Interviewer: The target is a DUF6973 domain-containing protein from Flavobacteriaceae, possibly just one domain of it, and the binder is a nanobody.

Target sequence: MSVSNQHYGRSHYKNGPANAFRHAFWNYLIAKKCHLISKNKVRALIWSEKITDWHEEAFQNRELARKMDLHNNEVGRFIFLKYSSYAKNEVINILKQMTRASSKVDSNSNFANFKNKLVHIIDE

Starting nanobody: EVQLVESGGGLVQPGRSLTLSCAASGFTSILYTMGWYRQAPGKQRELVAAIILGRINYADSVKGRFTISRDNAKNSIYLQMNSLRPEDTALYYCAAYDVDSSRNYWGQGTQVTVSS

The two are predicted to dock like this:
Amino acid sequence: MSVSNQHYGRSHYKNGPANAFRHAFWNYLIAKKCHLISKNKVRALIWSEKITDWHEEAFQNRELARKMDLHNNEVGRFIFLKYSSYAKNEVINILKQMTRASSKVDSNSNFANFKNKLVHIIDE
Amino acid sequence: EVQLVESGGGLVQPGRSLTLSCAASGFTSILYTMGWYRQAPGKQRELVAAIILGRINYADSVKGRFTISRDNAKNSIYLQMNSLRPEDTALYYCAAYDVDSSRNYWGQGTQVTVSS
């Protein structure tokens, strides 16, 4: 990546569908690791939620962006539960499809309308 | 009892490097995260870097300049701080989060001052 475009390119993806993919996939991976340690899917969900909630609180963000990230984190945990027996590549493909269908949200949005669906603030 | 002991702070000129160390002891939980926070005068404490189940996360302000690492044999984490800037001046805390108890543990902090 050329030096001249590096920072500009990264700022375009902060709150878009690509960010939604990253948060969901990250939560899927964390939940899988928690499951390997705990041998218990319920505990894996609890642990991964605590870890990623802690992360969102620790890295300050605007309220709308924080709600979006928490929502997409929850979607990733849902994907872990639903597709825990699938290969990682299959889950990546599923998440890519969901990312293309991600819905744009704003401060007036009711996030309950997007249960188990990815959301974003800025179109890419 | 959980104890976190930091070292390595000091006064350095802009553009120079420091390595912070944190020795941890007393953990009985199987699952905890570790990281570095900092607090500059008049500002809230902020997370700088953390290790979460082998994955590393950095605050945007330090990405590319700071590197967190862990030595499991010594129960220690490190923060290599390169290309230091005056805005990096802060009290740096080692911290751990015990996932089961949802408790944070803090070291006493080590001062880093970046000044001409």

How does this design sit on the target?

Designer: It lies against a mostly helical surface. All structures and binding effects here are computed predictions, with no experimental measurements behind them. Numbering is sequential along each chain and follows no antibody scheme.

In CDR1, binder Ile30 and Leu31 rest against target Trp47. In CDR2, Ala50 and Ile52 meet target Trp54, Leu53 meets target Ile30 and Lys33, and Asn57 touches target His55 and Phe59. CDR3 places Tyr97 against target Trp54, while Val99, Asp100 and Ser102 hydrogen-bond to target Lys50.

Interviewer: What happens with Leu31Ile in the binder's CDR1?

Designer: Predicted binding is reduced. Leu31 leans on target Trp47, whereas the isoleucine candidate has no reliable placement. The side chains are equal in size, so shape may matter, but there are no new contacts to confirm that.

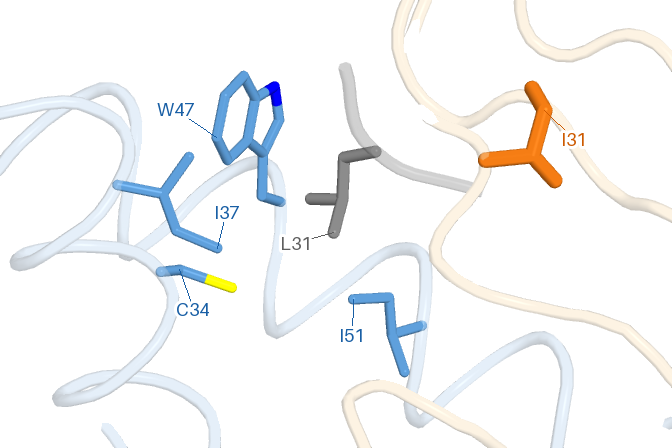
Leu31Ile is overlaid on the parent's pose, with the old side chain gray, the new one orange, and target Cys34, Ile37, Trp47 and Ile51 blue. These views use one predicted model apiece and draw its polar contacts as dashes; the text follows the consensus of the predictions, so the two can differ.

Interviewer: And an aromatic ring there, Leu31Phe?

Designer: That ranks worse than the starting design too. A ring could in principle replace leucine against target Trp47, but the complex is too uncertain to show whether it does.

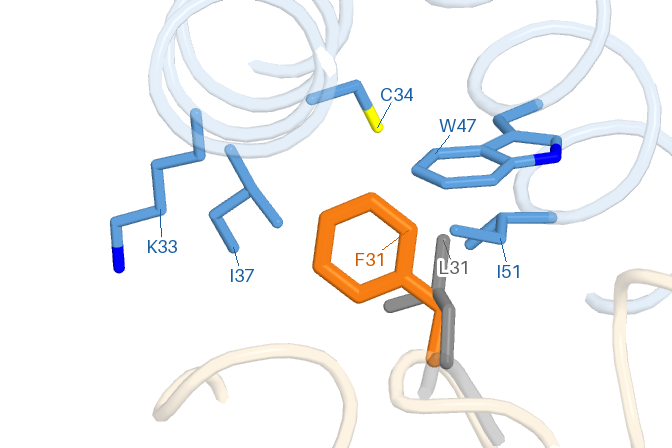
Leu31Phe is shown with target Lys33, Cys34, Ile37, Trp47 and Ile51.

Interviewer: What about Tyr97Val in CDR3?

Designer: It is predicted to diminish binding sharply. Tyr97 lies against target Trp54, and with valine the nanobody finds no convincing pose. Valine is plausibly too short to stand in for the ring.

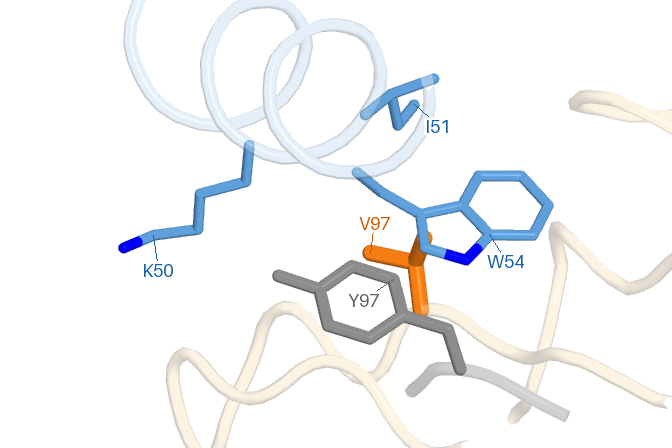
Tyr97Val appears beside target Lys50, Ile51 and Trp54.

Interviewer: How does Ser102Tyr, in the same loop, fare?

Designer: It ranks far worse. Serine's hydroxyl hydrogen-bonds to target Lys50. Tyrosine carries its hydroxyl much farther out, on a bulky ring, which may spoil that geometry, though there is no dependable structure to check.

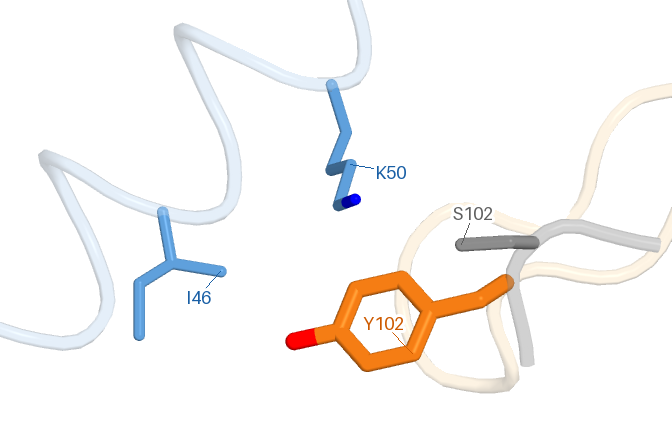
Ser102Tyr is drawn with target Ile46 and Lys50.

Interviewer: What does Leu53His do in CDR2?

Designer: It is expected to reduce affinity, so the starting design remains the parent. Leu53 nestles against target Ile30 and Lys33, and its backbone hydrogen-bonds to that lysine. The candidate's placement is uncertain, but a more polar side chain may suit those hydrocarbon surfaces less well.

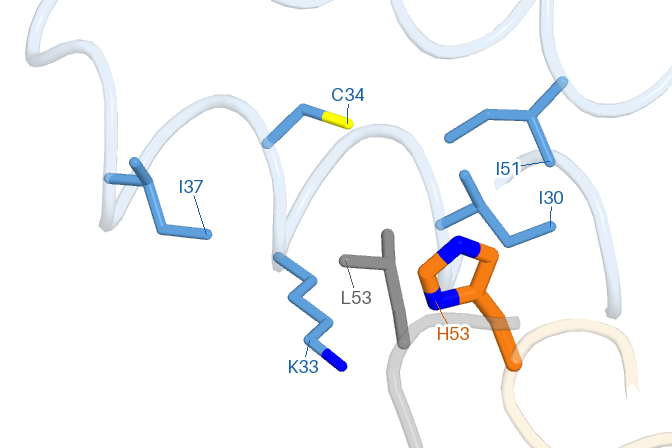
Leu53His is shown among target Ile30, Lys33, Cys34, Ile37 and Ile51.

Interviewer: And Asn57Ser, farther along CDR2?

Designer: The modelled interface improves, and this candidate becomes the parent. Asparagine simply rests against target His55 and Phe59. Serine still touches Phe59 and forms a hydrogen bond to His55, so its short hydroxyl seems better placed for the histidine than the amide is.

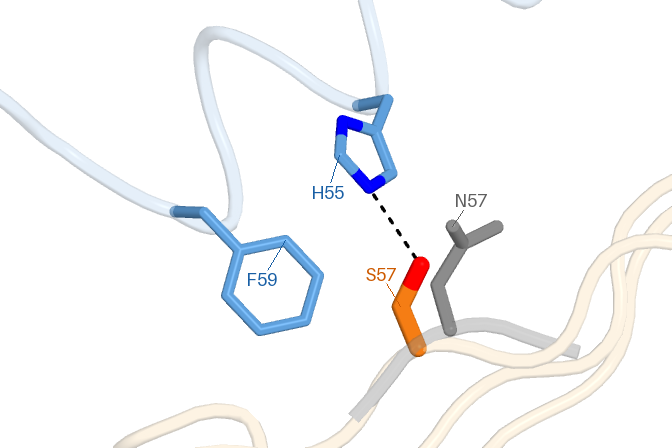
Asn57Ser appears with target His55 and Phe59.

Interviewer: With Ser57 in place, what comes of Arg55Phe in that loop?

Designer: It is predicted to boost binding, and it is carried forward. Arginine contacts only target Trp26, while phenylalanine reaches target Leu29, Ile30 and Lys33 as well. This largely nonpolar patch probably suits a ring better than a positive charge.

The pose also shifts, bringing binder Thr33 against target Trp54, Ile52 against target Trp26 and Ser57 against target His55. Some of the gain may come from that resettling.

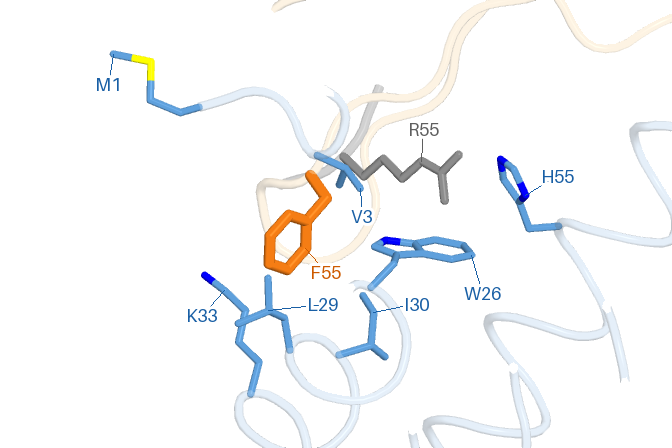
Arg55Phe is shown with target residues including Trp26, Leu29, Ile30, Lys33 and His55.

Interviewer: How does Leu31Arg compare with that parent?

Designer: It ranks worse. Arginine still lies against target Trp47, and binder Tyr37 and Leu53 pick up contacts with target Trp54 and Ile51, respectively. However, binder Asp100 loses its backbone hydrogen bond to target Lys50. That loss, or a charge in leucine's nonpolar niche, may outweigh the additions.

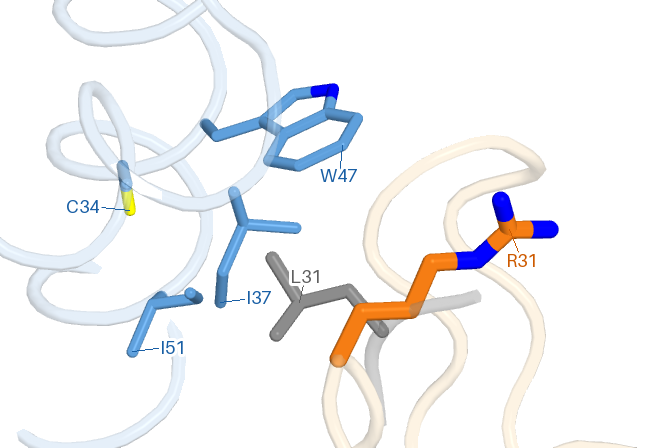
Leu31Arg is drawn beside target Cys34, Ile37, Trp47 and Ile51.

Interviewer: What about Thr33Ile, also in CDR1?

Designer: Predicted binding is improved, so the parent now carries Thr33Ile/Arg55Phe/Asn57Ser. Both threonine and isoleucine touch target Ile51 and Trp54. The likely benefit is that these hydrophobic neighbours now face hydrocarbon in place of a hydroxyl.

Elsewhere, binder Asp100 gains a salt bridge to target Arg43, binder Asp60 meets target Arg10, and binder Asn104 gives up a hydrogen bond to target Trp54.

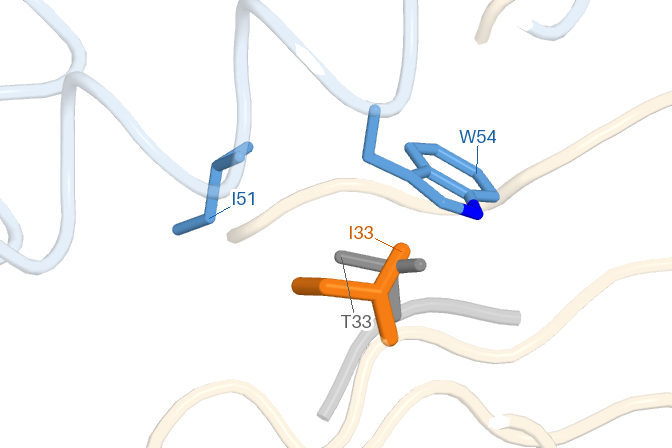
Thr33Ile appears with target Ile51 and Trp54.

Interviewer: What happens when Asp100Asn removes a charge from CDR3?

Designer: Predicted binding is essentially unchanged, and the parent keeps aspartate. Asparagine retains the backbone hydrogen bond to target Lys50 but loses the salt bridge to target Arg43, along with the hydrogen bond and packing at target Trp47. Binder Asp60 also leaves target Arg10. Those interactions apparently add little overall, perhaps because exposed polar groups are nearly as well satisfied by water.

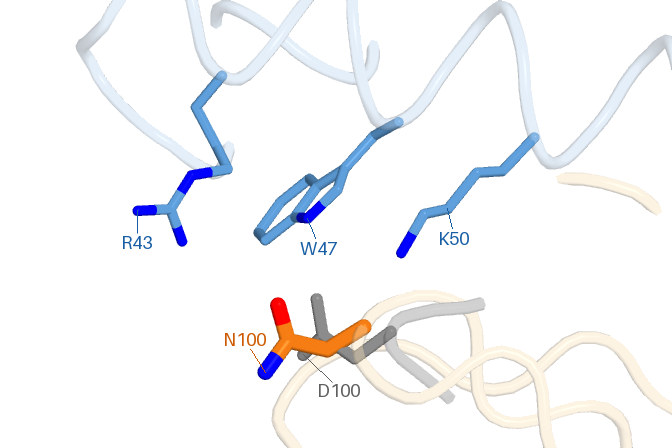
Asp100Asn is shown with target Arg43, Trp47 and Lys50.

Interviewer: And the mutation Ile33Trp?

Designer: The modelled interface deteriorates badly. Tryptophan keeps isoleucine's contact with target Trp54 but not with Ile51, and binder Asp100 loses both its salt bridge to target Arg43 and its backbone bond to target Lys50. The large ring probably fits poorly and disturbs CDR3.

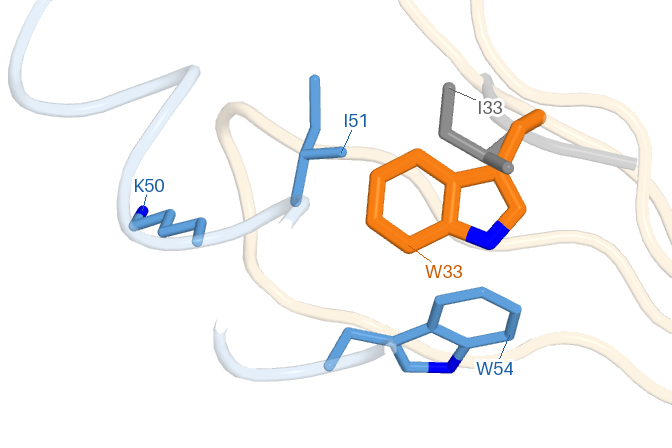
Ile33Trp is drawn with target Lys50, Ile51 and Trp54.

Interviewer: How does Leu31Val fare?

Designer: It is expected to reduce affinity. The shorter valine loses target Trp47 and makes no lasting contact of its own. Binder Tyr32 moves against target Ile37 and Trp47, and Leu53 against target Ile51, but binder Ile30, Ala50 and Asp60 part from target Trp47, Trp54 and Arg10, respectively. Taken with isoleucine, phenylalanine and arginine, this suggests that the site prefers leucine's particular reach and shape.

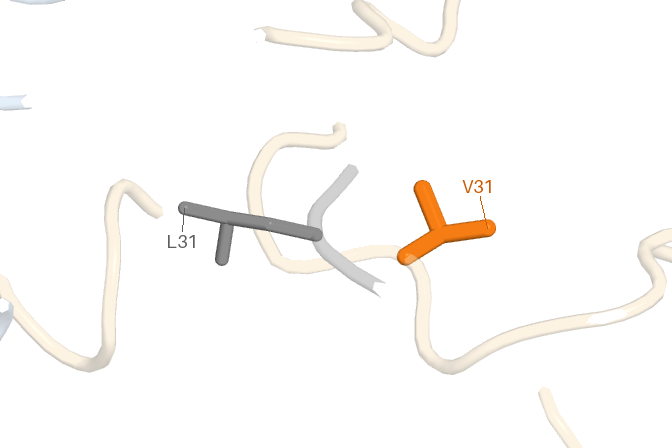
Leu31Val is shown with the parent overlaid on the candidate's pose and no target residue near enough to draw.

Interviewer: What does Tyr97Trp do?

Designer: It ranks far worse than the parent. Where tyrosine meets target Trp54, tryptophan ends up against target Ile30 and Lys33, with the nanobody in a different pose. Since valine also fares poorly, the original arrangement seems to depend on something close to tyrosine's size and shape.

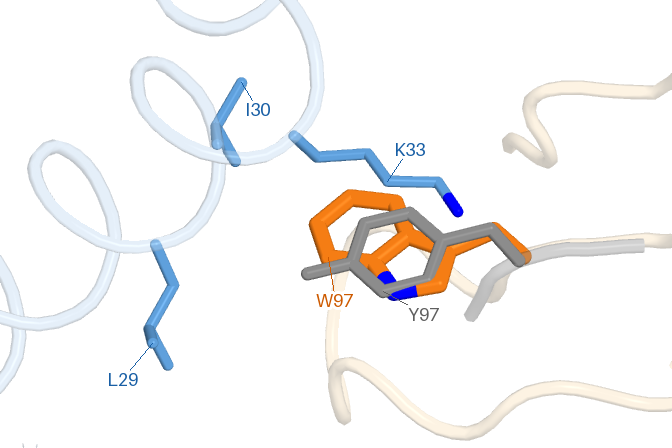
Tyr97Trp appears with target Leu29, Ile30 and Lys33, with the parent overlaid on the candidate's pose.

Interviewer: And Ser57Thr?

Designer: It ranks about the same, so serine stays. Threonine preserves the hydrogen bond to target His55 and adds packing against it and Phe59, while binder Ile30 and Asp60 lose touch with target Trp47 and Arg10, respectively. A small hydroxyl-bearing side chain seems to be what counts, and either residue supplies one.

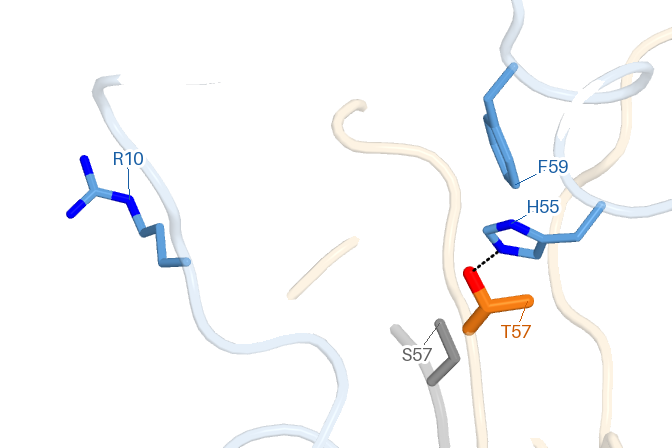
Ser57Thr is shown beside target Arg10, His55 and Phe59.

Interviewer: What comes of Val99Lys in CDR3?

Designer: Predicted binding is greatly reduced. Valine tucks among target Trp47, Lys50 and Ile51, with a backbone hydrogen bond to Lys50. The candidate cannot be placed with confidence, but a long, positive side chain would plausibly be unwelcome among hydrophobic groups and next to another lysine.

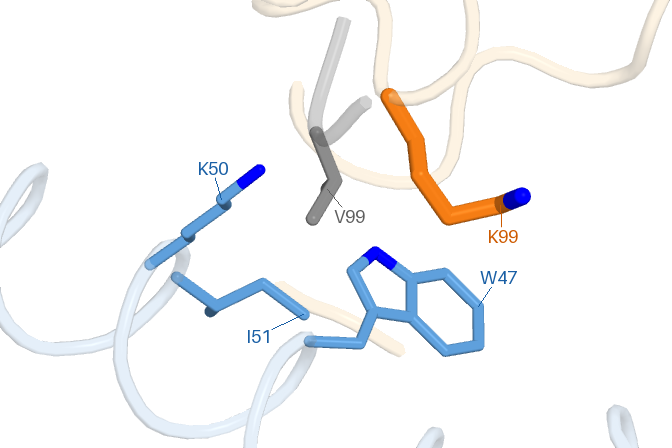
Val99Lys is drawn with target Trp47, Lys50 and Ile51.

Interviewer: How about Leu53Glu?

Designer: This mutation is predicted to diminish binding substantially. Glutamate stays against target Lys33, without forming a salt bridge, and trades target Ile30 for Ile37. Next door, binder Ile52 loses target Trp26, Trp54 and His55 and meets Ile51 instead, while Ser57 gains target Phe59. As with histidine, a polar group appears to be a poor substitute for leucine's hydrophobic packing.

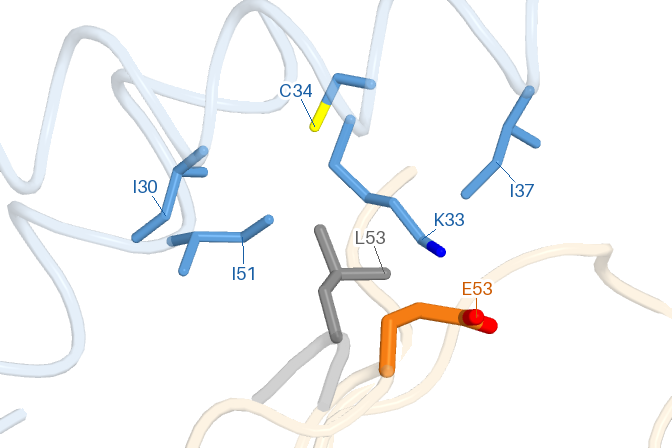
Leu53Glu appears among target Ile30, Lys33, Cys34, Ile37 and Ile51.

Interviewer: What happens with Ile33Ser?

Designer: The modelled interface deteriorates severely. Serine touches target Trp54 but no longer reaches Ile51, and binder Ile52 again exchanges target Trp26, Trp54 and His55 for Ile51. Binder Ser57 gains target Phe59 and Asn104 hydrogen-bonds to target Trp54, evidently without compensating. Position 33 seems to need a medium-sized nonpolar group: serine is too small and polar, threonine comes closer, and tryptophan is too bulky.

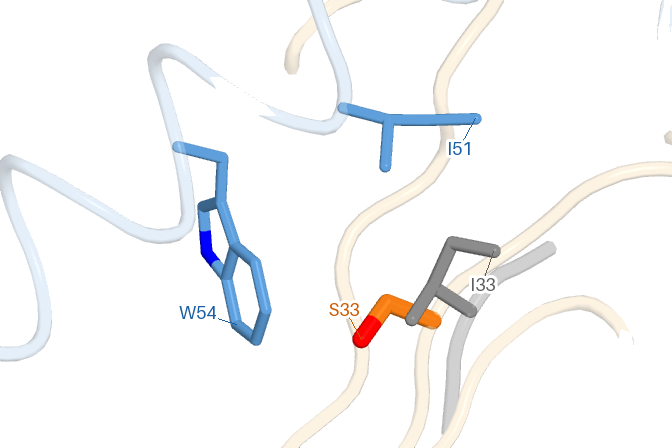
Ile33Ser is shown with target Ile51 and Trp54.

Interviewer: Which candidate ranks best overall?

Designer: The one carrying Thr33Ile/Arg55Phe/Asn57Ser. It ranks far better than the starting design, and its interface is predicted with confidence.

Its sequence: EVQLVESGGGLVQPGRSLTLSCAASGFTSILYIMGWYRQAPGKQRELVAAIILGFISYADSVKGRFTISRDNAKNSIYLQMNSLRPEDTALYYCAAYDVDSSRNYWGQGTQVTVSS

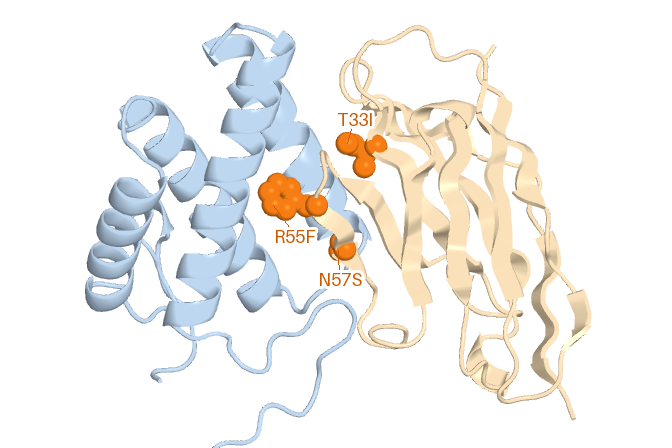
The whole complex is shown with the target pale blue, the binder pale orange and the Thr33Ile/Arg55Phe/Asn57Ser side chains as orange spheres.

Interviewer: So what does this target want from a binder?

Designer: The predictions favor closely fitted hydrophobic side chains along its helices. Binder Leu31 and Val99 cover target Trp47, Ile33 spans target Ile51 and Trp54, and Ile52 and Tyr97 also meet that Trp54. The patch formed by target Trp26, Leu29, Ile30 and Lys33 is best served by phenylalanine at binder position 55, with leucine at 53 alongside.

Among polar contacts, they favor serine or threonine at binder position 57 for target His55, and hydrogen bonds to target Lys50 from Ser102 and the CDR3 backbone. The charge at binder position 100 appears dispensable.

They argue against charged or polar replacements for the binder's Leu31, Leu53 and Val99, a bulky ring at 102, and much larger or smaller side chains at 33 and 97. Hydrophobicity alone is not enough, since even close relatives of leucine rank worse at position 31.